Residue Substitutions in a Nanobody Directed at a Rhodococcus Transcriptional Regulator

Target, a helix-turn-helix transcriptional regulator from Rhodococcus (possibly one domain of it): MAANPRLVDTRELAAILGVHRSTILRGRHTHPLYRKGFKLSGNNSPLKWLRADVDKYLAEQRKAAS
Starting binder, a nanobody (VHH): EVQLVESGGGTVQPGGSLRLSCEVSGTISNIYYMGWDRQAPGKQRELVATIFSGGRKIYADSVKGRFAISRDKDKNTVYLEMNNLKPEDTAVYYCDVLVSRDSDGPPSPSWGQGTQVTVSS

Here is the predicted structure of the unmutated complex.
Amino acid sequence: MAANPRLVDTRELAAILGVHRSTILRGRHTHPLYRKGFKLSGNNSPLKWLRADVDKYLAEQRKAAS
Amino acid sequence: EVQLVESGGGTVQPGGSLRLSCEVSGTISNIYYMGWDRQAPGKQRELVATIFSGGRKIYADSVKGRFAISRDKDKNTVYLEMNNLKPEDTAVYYCDVLVSRDSDGPPSPSWGQGTQVTVSS
Repeated sequence: MAANPRLVDTRELAAILGVHRSTILRGRHTHPLYRKGFKLSGNNSPLKWLRADVDKYLAEQRKAAS
Repeated sequence: EVQLVESGGGTVQPGGSLRLSCEVSGTISNIYYMGWDRQAPGKQRELVATIFSGGRKIYADSVKGRFAISRDKDKNTVYLEMNNLKPEDTAVYYCDVLVSRDSDGPPSPSWGQGTQVTVSS
């Protein structure tokens, strides 16, 4: 099954934002977007973000930058 | 743990309409998203529409303006209104949800058994 486009993993998030994955992990508990990451059930599940949360964050950043 | 019951599929002529329903039952604390995927023979499964817990909706480009997703919060039911149906919409449609059982527990994805939609002249 192809990747679930409803969810964003850390690698994809880093690519979208143009940052290193370590930047995301350092802000995991404090950054307004990075703190919204969650794990799916299962051992050692990777962090995921809802695509809606990523899109909302990007929209807010575009507004602030204009 | 959760049960998904899909309904509303069938055969219609091009230009016709159908409404799909998916009722999600069982022990549910939080719903992260509900949505619909589809798979036509010989093709990869694709996202059709999603409604996230905050109300944001996303659609595949091929269905924008023709399909509408909605949710009944009282019944944990998601709907897909399909209008102006085309032969290329022919597929098995799957309900696809991400829910958690416990308020602080991790969510798990779940899929339905699928319902056939056939658009033929």

Helix-turn-helix proteins of this kind typically regulate genes by binding DNA. Residues of both chains were numbered sequentially along the sequences shown, not by an antibody scheme. The structures and the binding outcomes were all computed, none was measured, and any of them could be mistaken.

The site on the target combined three features. Near the N-terminus, a loop presented Asn4, Pro5, Arg6 and Leu7. A second loop presented Phe38, Lys39, Leu40 and Ser41. Leu50 and the helix that follows it, including Ala52, Asp53 and Asp55, formed the remaining side.

In the starting model, the binder surrounded target Arg6. Binder Asp37, in the framework, and Asp96, in CDR3, formed salt bridges with it, while Thr50 hydrogen-bonded to it and Phe52 lay against it, both from CDR2. Tyr33 in CDR1 contacted Arg6 and Leu7 and hydrogen-bonded to Asn4. The hydrophobic patch of Phe38, Leu40 and Leu50 was covered by binder Tyr32, Leu98 and Pro107. At the helix, binder Arg56 paired with Asp55.

1. The first variant carried Leu98→Met in CDR3. Leu98 packed against target Phe38 and Leu40. Introducing Leu98→Met was predicted to lower binding to the target by a wide margin, and the starting design was retained. The model gave no dependable placement for Met98, so its contacts could not be read. Both side chains are hydrophobic, so the loss perhaps reflected shape: methionine is longer and unbranched.

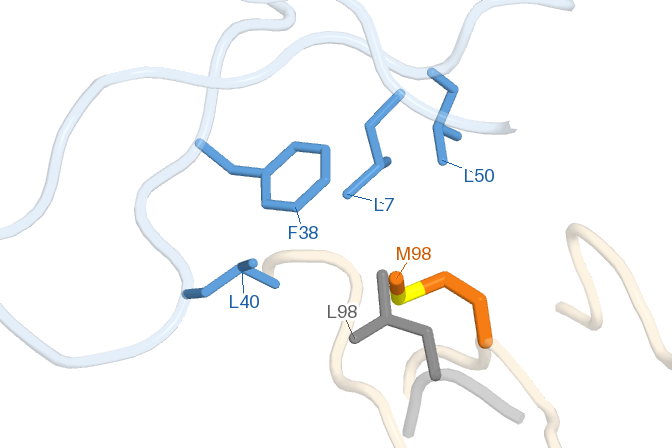
Close-up of Leu98→Met with target Leu7, Phe38, Leu40 and Leu50; the old side chain is gray, the new one orange and the target's residues blue. These views use one predicted model apiece and draw its polar contacts as dashes; the text goes by what most predictions agree on, which may be fewer bonds.

2. The next variant carried Gly54→Asn in CDR2. Gly54 had no lasting contact with the target. Bearing this substitution, the binder was predicted to bind the target with essentially unchanged strength, and the starting design was kept. Asn54 only grazed target Ala52, and the hydrogen bond from the backbone of binder Trp36 to target Arg6 was no longer seen. The new side chain probably added too little contact to matter by itself.

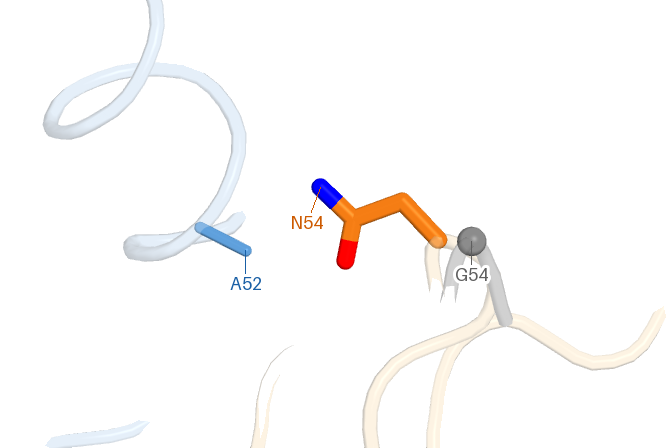
Close-up of Gly54→Asn with target Ala52.

3. Two substitutions were combined here, Tyr33→Lys in CDR1 and Asp96→Glu in CDR3. Tyr33 hydrogen-bonded to target Asn4 and packed on Arg6 and Leu7; Asp96 formed a salt bridge with Arg6. Given both changes, the variant was expected to fall far short of the best design so far, which was not replaced. Neither new side chain could be placed with confidence. Lys33 would bring positive charge towards target Arg6, a plausible source of repulsion, but the contribution of Glu96 could not be separated.

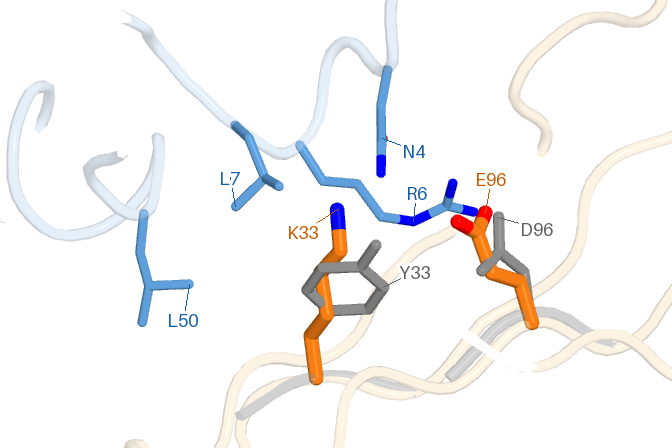
Close-up of Tyr33→Lys and Asp96→Glu, with the variant laid onto the earlier design's pose, beside target Asn4, Arg6, Leu7 and Leu50.

4. This variant joined Tyr32→Arg in CDR1 to Pro107→Ile in CDR3. Tyr32 rested on target Phe38 and Leu50. Pro107 covered Phe38 and Leu40, and its backbone hydrogen-bonded to the backbone of Ser41. In comparison to the best design so far, the binder carrying the pair showed a predicted loss of affinity for the target, and it was set aside. The modelled positions of Arg32 and Ile107 were too uncertain to interpret. A charged arginine probably suits the hydrophobic Phe38 and Leu50 poorly, though the two effects remained entangled.

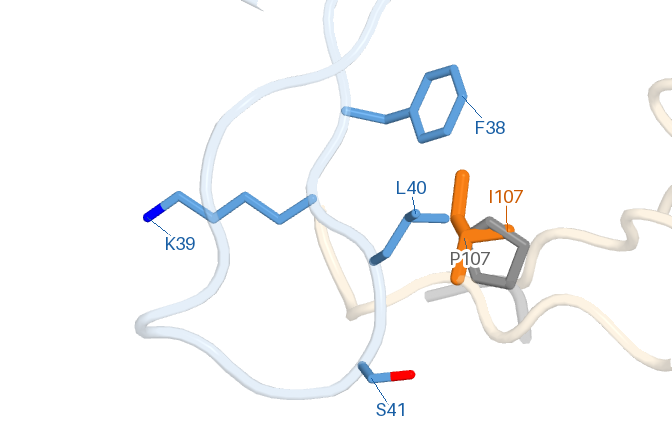
Close-up of Pro107→Ile with target Phe38, Lys39, Leu40 and Ser41.

5. Gly54→Asn returned, now accompanied by Pro106→Arg in CDR3. Gly54 made no lasting contact, and Pro106 packed on target Ser41. With both substitutions in the binder, this was likely a better binder than the best design so far, and both were carried forward. Arg106 reached across Lys39, Leu40 and Ser41, while Asn54 lightly touched Ala52, Asp53 and Lys56. Since Gly54→Asn alone had made little difference, the gain probably depended on Arg106, whose longer side chain covered more of the loop despite sitting near the like-charged Lys39.

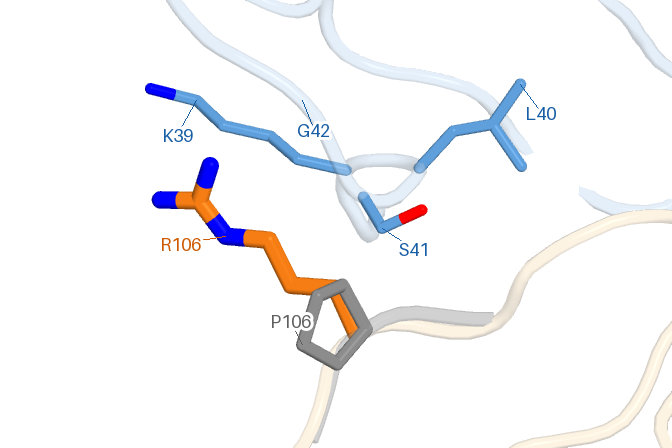
Close-up of Pro106→Arg with target Lys39, Leu40, Ser41 and Gly42.

6. From the design holding Asn54 and Arg106, the next variant introduced Arg56→His in CDR2. Arg56 packed on target Ala52 and Asp55 and formed a salt bridge with Asp55. Following this substitution, the target was predicted to be bound about as well as by the best design so far, which stayed unchanged. His56 still lay against Ala52 and hydrogen-bonded to Asp55. The full charge of arginine therefore seemed dispensable here.

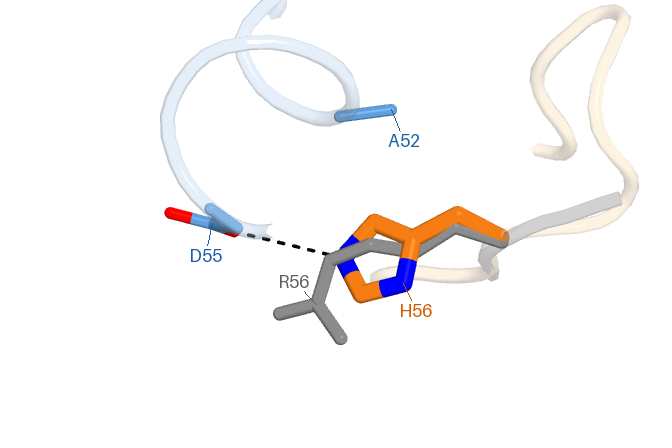
Close-up of Arg56→His with target Ala52 and Asp55.

7. Tyr33→Pro was then tested alone. Tyr33 hydrogen-bonded to target Asn4 and packed on Arg6 and Leu7. Introducing Tyr33→Pro was predicted to lower binding to the target severely, so Tyr33 was retained. No trustworthy pose emerged for Pro33. Proline has neither the aromatic ring nor the polar hydroxyl of tyrosine, and the loss of both may explain the result.

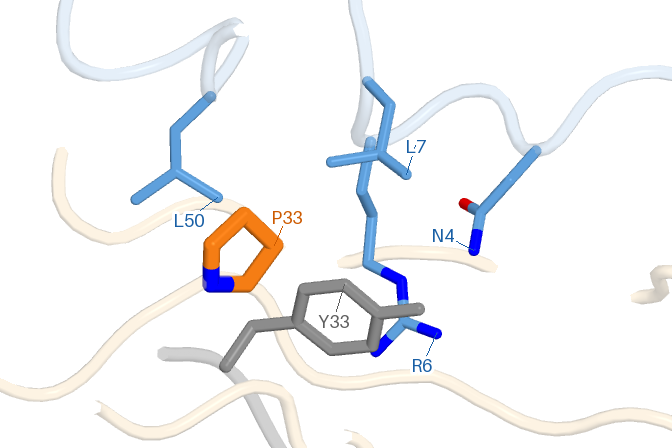
Close-up of Tyr33→Pro with target Asn4, Arg6, Leu7 and Leu50.

8. The following variant placed Ser108→Pro in CDR3. Ser108 hydrogen-bonded to target Ser41. Bearing this substitution, the binder was predicted to bind the target much less strongly, and Ser108 was kept. The new residue's position was not resolved reliably. Proline restricts the backbone, so it may have disturbed the neighbouring part of the loop, although the contacts could not confirm this.

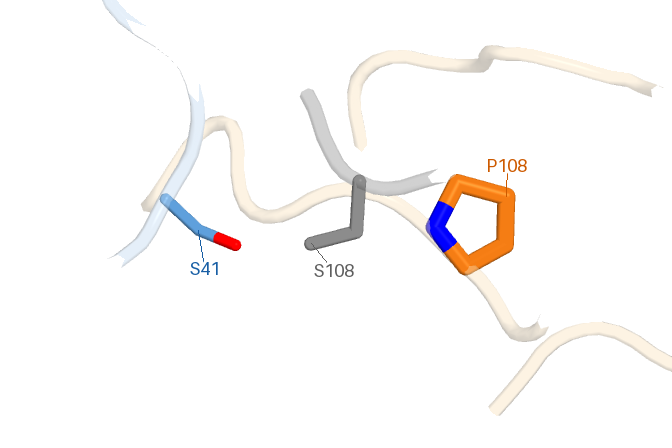
Close-up of Ser108→Pro, with the variant laid onto the earlier design's pose, beside target Ser41.

9. Position 56 was revisited with Arg56→Gly. As before, Arg56 packed on target Ala52 and Asp55 and formed a salt bridge with Asp55. Given this substitution, the variant was expected to surpass the best design so far, and Gly56 was carried forward. Gly56 itself only brushed Ala52. The neighbouring binder Asn54, however, now packed on Ala52, hydrogen-bonded to its backbone and formed another hydrogen bond to Asp53. Removing the large arginine possibly gave Asn54 room to engage the helix.

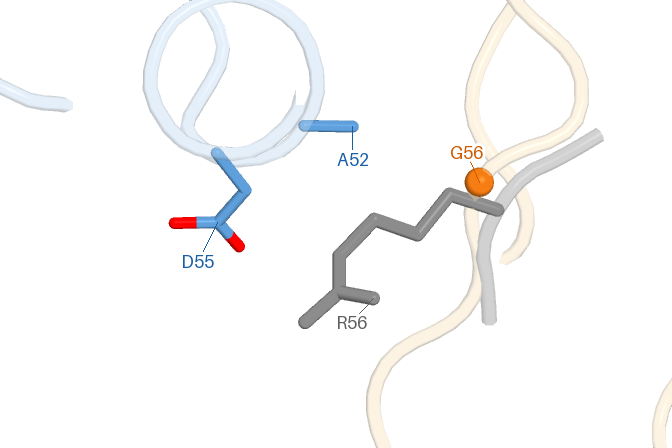
Close-up of Arg56→Gly with target Ala52 and Asp55.

10. The next variant carried Pro109→Thr in CDR3. Pro109 had no lasting contact with the target. In comparison to the best design so far, the binder carrying this substitution showed practically no predicted change in affinity, and Pro109 stayed. Thr109 made no lasting contact either, while the hydrogen bond from binder Ser108 to target Ser41 disappeared. That bond thus seemed expendable, and its loss alone would not account for the steep predicted decline with Ser108→Pro.

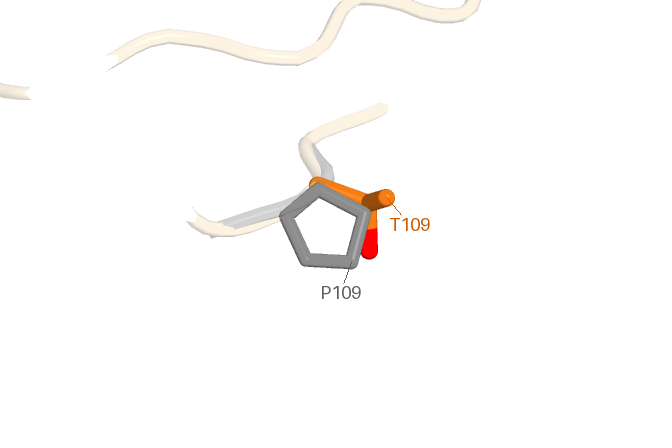
Close-up of Pro109→Thr, with no target residue close enough to be drawn.

11. Tyr33→Asn in CDR1 was paired with Ile58→Thr in CDR2. In the current model, Tyr33 packed on target Arg6 and Leu7, and Ile58 made slight contact with Pro5 and Arg6. With this pair in the binder, the variant was likely a far poorer binder than the best design so far, and neither substitution was kept. Neither side chain had a pose that could be relied on. Asparagine is polar but lacks an aromatic ring, which may have mattered at position 33; the share due to Thr58 was unknown.

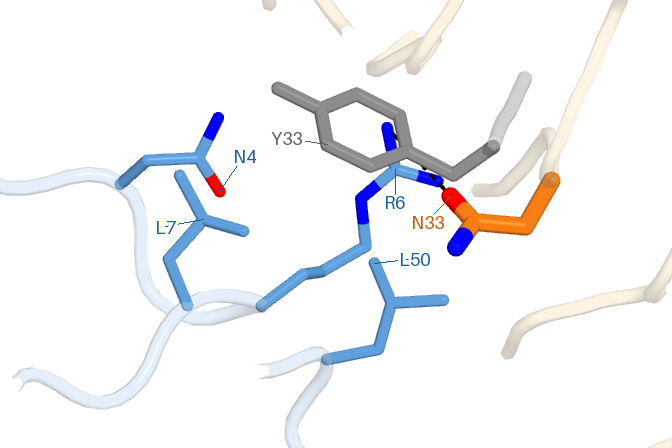
Close-up of Tyr33→Asn with target Asn4, Arg6, Leu7 and Leu50.

12. Two CDR2 substitutions came next, Phe52→Ile and Asn54→Val. Phe52 packed on target Arg6, Leu50 and Ala52; Asn54 packed on Ala52 and hydrogen-bonded to its backbone and to Asp53. Following these changes, the target was predicted to be bound much worse than by the best design so far, which was retained. Ile52 kept only Ala52, and Val54 had no lasting contact. Binder Tyr33 also lost Leu7, although the backbone of binder Ala49 gained a hydrogen bond to Arg6. A smaller side chain without a ring at 52 and a nonpolar one at 54 plausibly both cost contact, in unknown proportion.

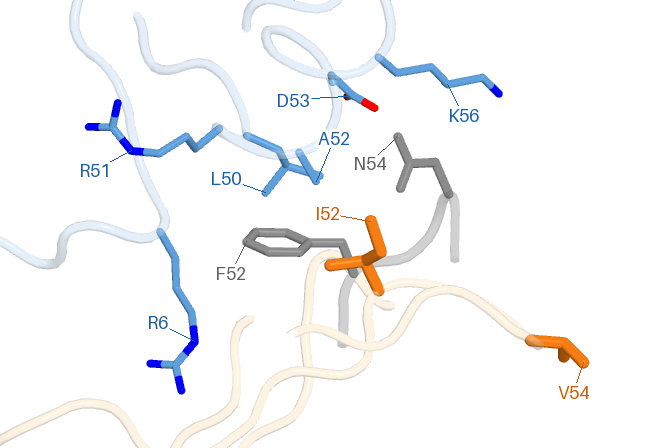
Close-up of Phe52→Ile and Asn54→Val with target Arg6, Leu50, Arg51, Ala52, Asp53 and Lys56.

13. Tyr32→Lys in CDR1 was combined with Phe52→Met in CDR2. Tyr32 packed on target Phe38 and Leu50, and Phe52 on Arg6, Leu50 and Ala52. Introducing the pair was predicted to lower binding to the target drastically, so both aromatic residues stayed. The new contacts could not be established. Each substitution removed an aromatic ring, and Lys32 also placed a charge opposite a hydrophobic surface, but the variant did not show which change weighed more.

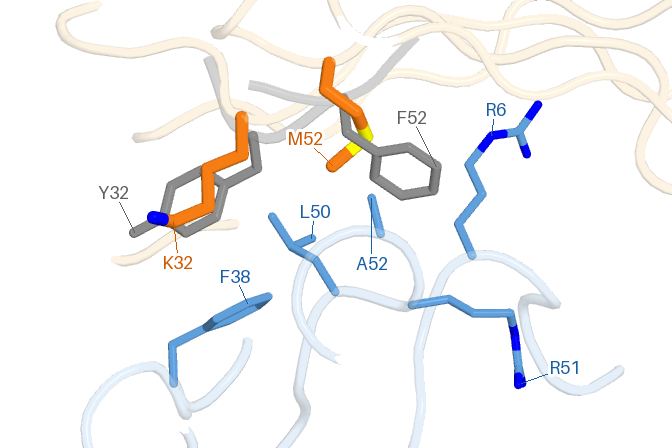
Close-up of Phe52→Met and Tyr32→Lys with target Arg6, Phe38, Leu50, Arg51 and Ala52.

14. This variant carried Asn54→Asp in CDR2 and Arg106→Ala in CDR3. Asn54 held target Ala52 and Asp53 through packing and hydrogen bonds, while Arg106 covered Lys39, Leu40 and Ser41. Bearing both substitutions, the binder was predicted to bind the target less strongly, and it was not adopted. Asp54 sat near the like-charged Asp53, and Ala106 touched only Ser41. Repulsion at the helix and reduced coverage of the loop may each have contributed.

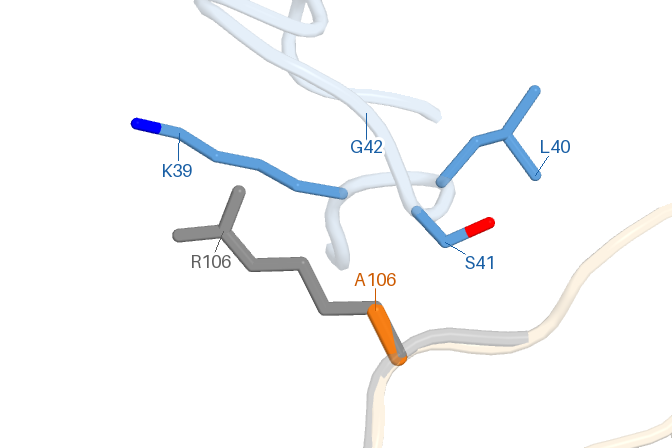
Close-up of Arg106→Ala with target Lys39, Leu40, Ser41 and Gly42.

15. Thr50→Trp and Ile58→Met were introduced together in CDR2. Thr50 packed on and hydrogen-bonded to target Arg6; Ile58 slightly touched Pro5 and Arg6. Given these changes, the variant was expected to fall well short of the best design so far, and both original residues remained. Neither replacement was confidently positioned. Tryptophan is far bulkier than threonine and may not have fitted beside Arg6, but Met58 could not be ruled out as a contributor.

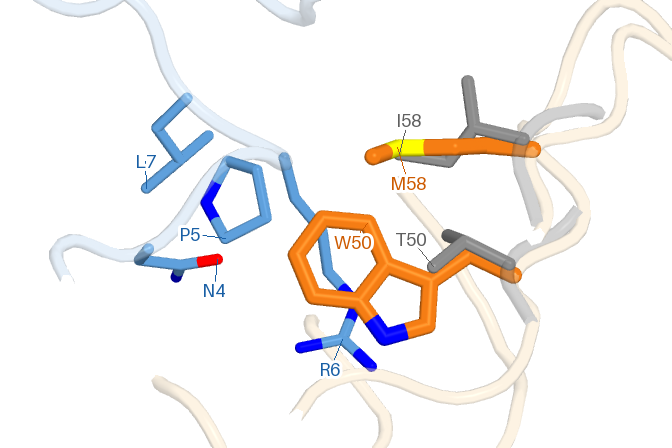
Close-up of Thr50→Trp and Ile58→Met, with the variant laid onto the earlier design's pose, beside target Asn4, Pro5, Arg6 and Leu7.

16. Ile58→Leu in CDR2 was joined by Arg101→Leu in CDR3. Ile58 had only slight contact with target Pro5 and Arg6, and Arg101 had none that lasted. In comparison to the best design so far, the binder carrying the pair showed a predicted gain in affinity for the target, and both substitutions were carried forward. Leu58 now packed on Pro5, a reasonable match between hydrophobic groups. Leu101 still lacked a lasting contact, and Tyr33 no longer packed on Leu7. The firmer contact at Pro5 may have helped, but any effect of Leu101 was not isolated.

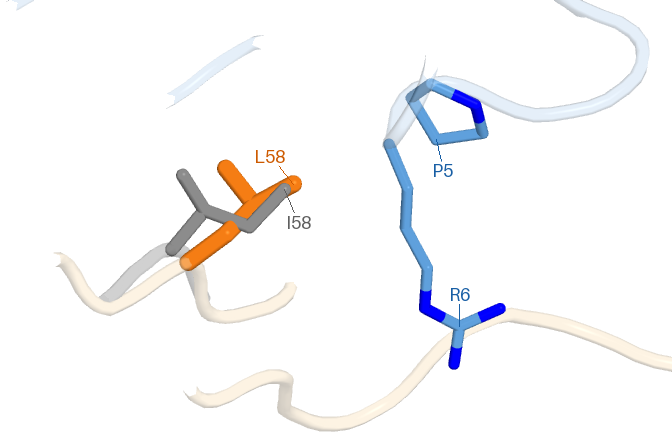
Close-up of Ile58→Leu with target Pro5 and Arg6.

17. Tyr33→Trp in CDR1 was tried with Asp96→Leu in CDR3. Tyr33 hydrogen-bonded to target Asn4 and packed on Arg6, with which Asp96 formed a salt bridge. With these two substitutions in the binder, the variant was likely a much poorer binder than the best design so far, which was left as it was. The model offered no firm view of either new side chain. Leu96 cannot form a salt bridge with Arg6, a likely cost, while the larger Trp33 lacks tyrosine's hydroxyl; their effects could not be divided.

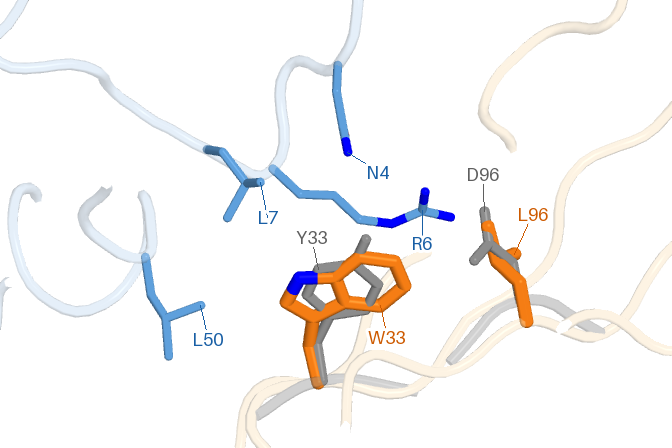
Close-up of Tyr33→Trp and Asp96→Leu, with the variant laid onto the earlier design's pose, beside target Asn4, Arg6, Leu7 and Leu50.

18. The last variant combined Ser53→Phe in CDR2 with Leu98→Met in CDR3. Ser53 lightly touched target Leu50, and Leu98 packed on Phe38 and Leu40. Following these substitutions, the target was predicted to be bound far worse than by the best design so far, and neither was kept. Phe53 found no lasting contact, and Met98 retained Leu40 but not Phe38. Leu98→Met alone had already been predicted to be very costly, so the lost contact with Phe38 may be part of the reason; the effect of Phe53 remained unclear.

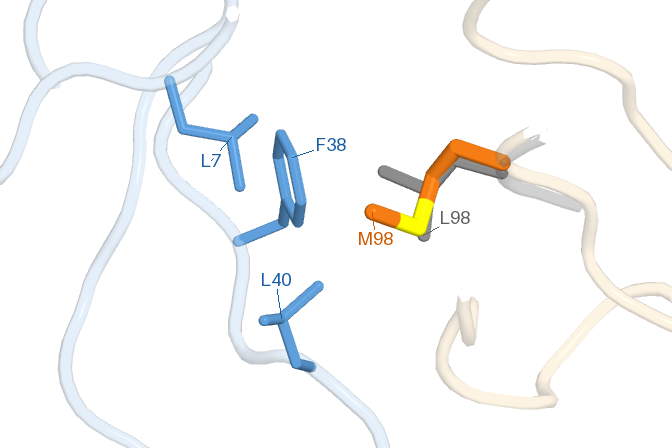
Close-up of Leu98→Met with target Leu7, Phe38 and Leu40.

The overall best design was therefore the one reached with Ile58→Leu and Arg101→Leu. It differed from the starting binder by Gly54→Asn, Arg56→Gly, Ile58→Leu, Arg101→Leu and Pro106→Arg, and was predicted to bind far better than the start.

Final design: EVQLVESGGGTVQPGGSLRLSCEVSGTISNIYYMGWDRQAPGKQRELVATIFSNGGKLYADSVKGRFAISRDKDKNTVYLEMNNLKPEDTAVYYCDVLVSLDSDGRPSPSWGQGTQVTVSS

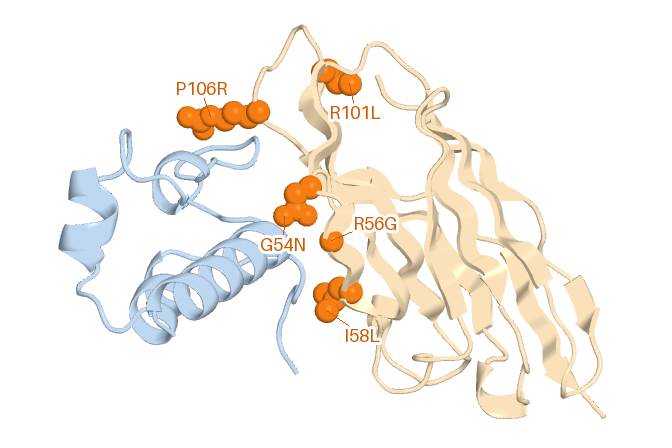
The whole final complex, with the target in pale blue, the binder in pale orange and the side chains that differ from the start as orange spheres.

Taken together, the predictions favored a binder that surrounds target Arg6 while covering the hydrophobic surface beside it. Acidic residues at 37 and 96 suited the positive charge of Arg6. Asp37 was never varied, and Asp96 was changed only alongside Tyr33, so their individual importance remains an inference from the contacts. A small polar threonine at 50 also fitted this region; tryptophan there appeared in a much weaker variant, but together with Met58.

The clearest preference in CDR1 was for tyrosine at 33. Proline alone was predicted to be very damaging, and variants with lysine, asparagine or tryptophan also did badly, though each had a second substitution. An aromatic ring bearing a polar hydroxyl appears to suit the space between Asn4 and Arg6. At 32, an aromatic residue seems preferable to a positive charge against Phe38 and Leu50, although neither charged replacement was tested alone.

Leucine at 98 was strongly favored over methionine, which shows that keeping a residue hydrophobic may not be enough. Phenylalanine at 52 was likewise supported, with the reservation that isoleucine and methionine were both tested in combinations. Proline at 107 covered the same hydrophobic patch as Leu98, but its replacement was never isolated.

At the helix, the predictions favored asparagine at 54 beside a small glycine at 56. Asparagine gave little by itself while Arg56 was present, and engaged Ala52 and Asp53 more fully once Arg56 was gone. An acidic residue at 54 is best avoided near Asp53, and a nonpolar one gives up the hydrogen bonds. Leucine at 58 offered a hydrophobic contact for Pro5, whereas threonine and methionine appeared only in weaker combinations.

Along the second loop, a long side chain at 106 was favored for its reach over Lys39, Leu40 and Ser41, even with like charges nearby. Proline at 108 should be avoided, while position 109 tolerated change. In general, the predictions advise preserving the aromatic and acidic residues around Arg6 and the leucine facing Phe38, and seeking improvement at the edges, where side chains had made little use of the target's surface.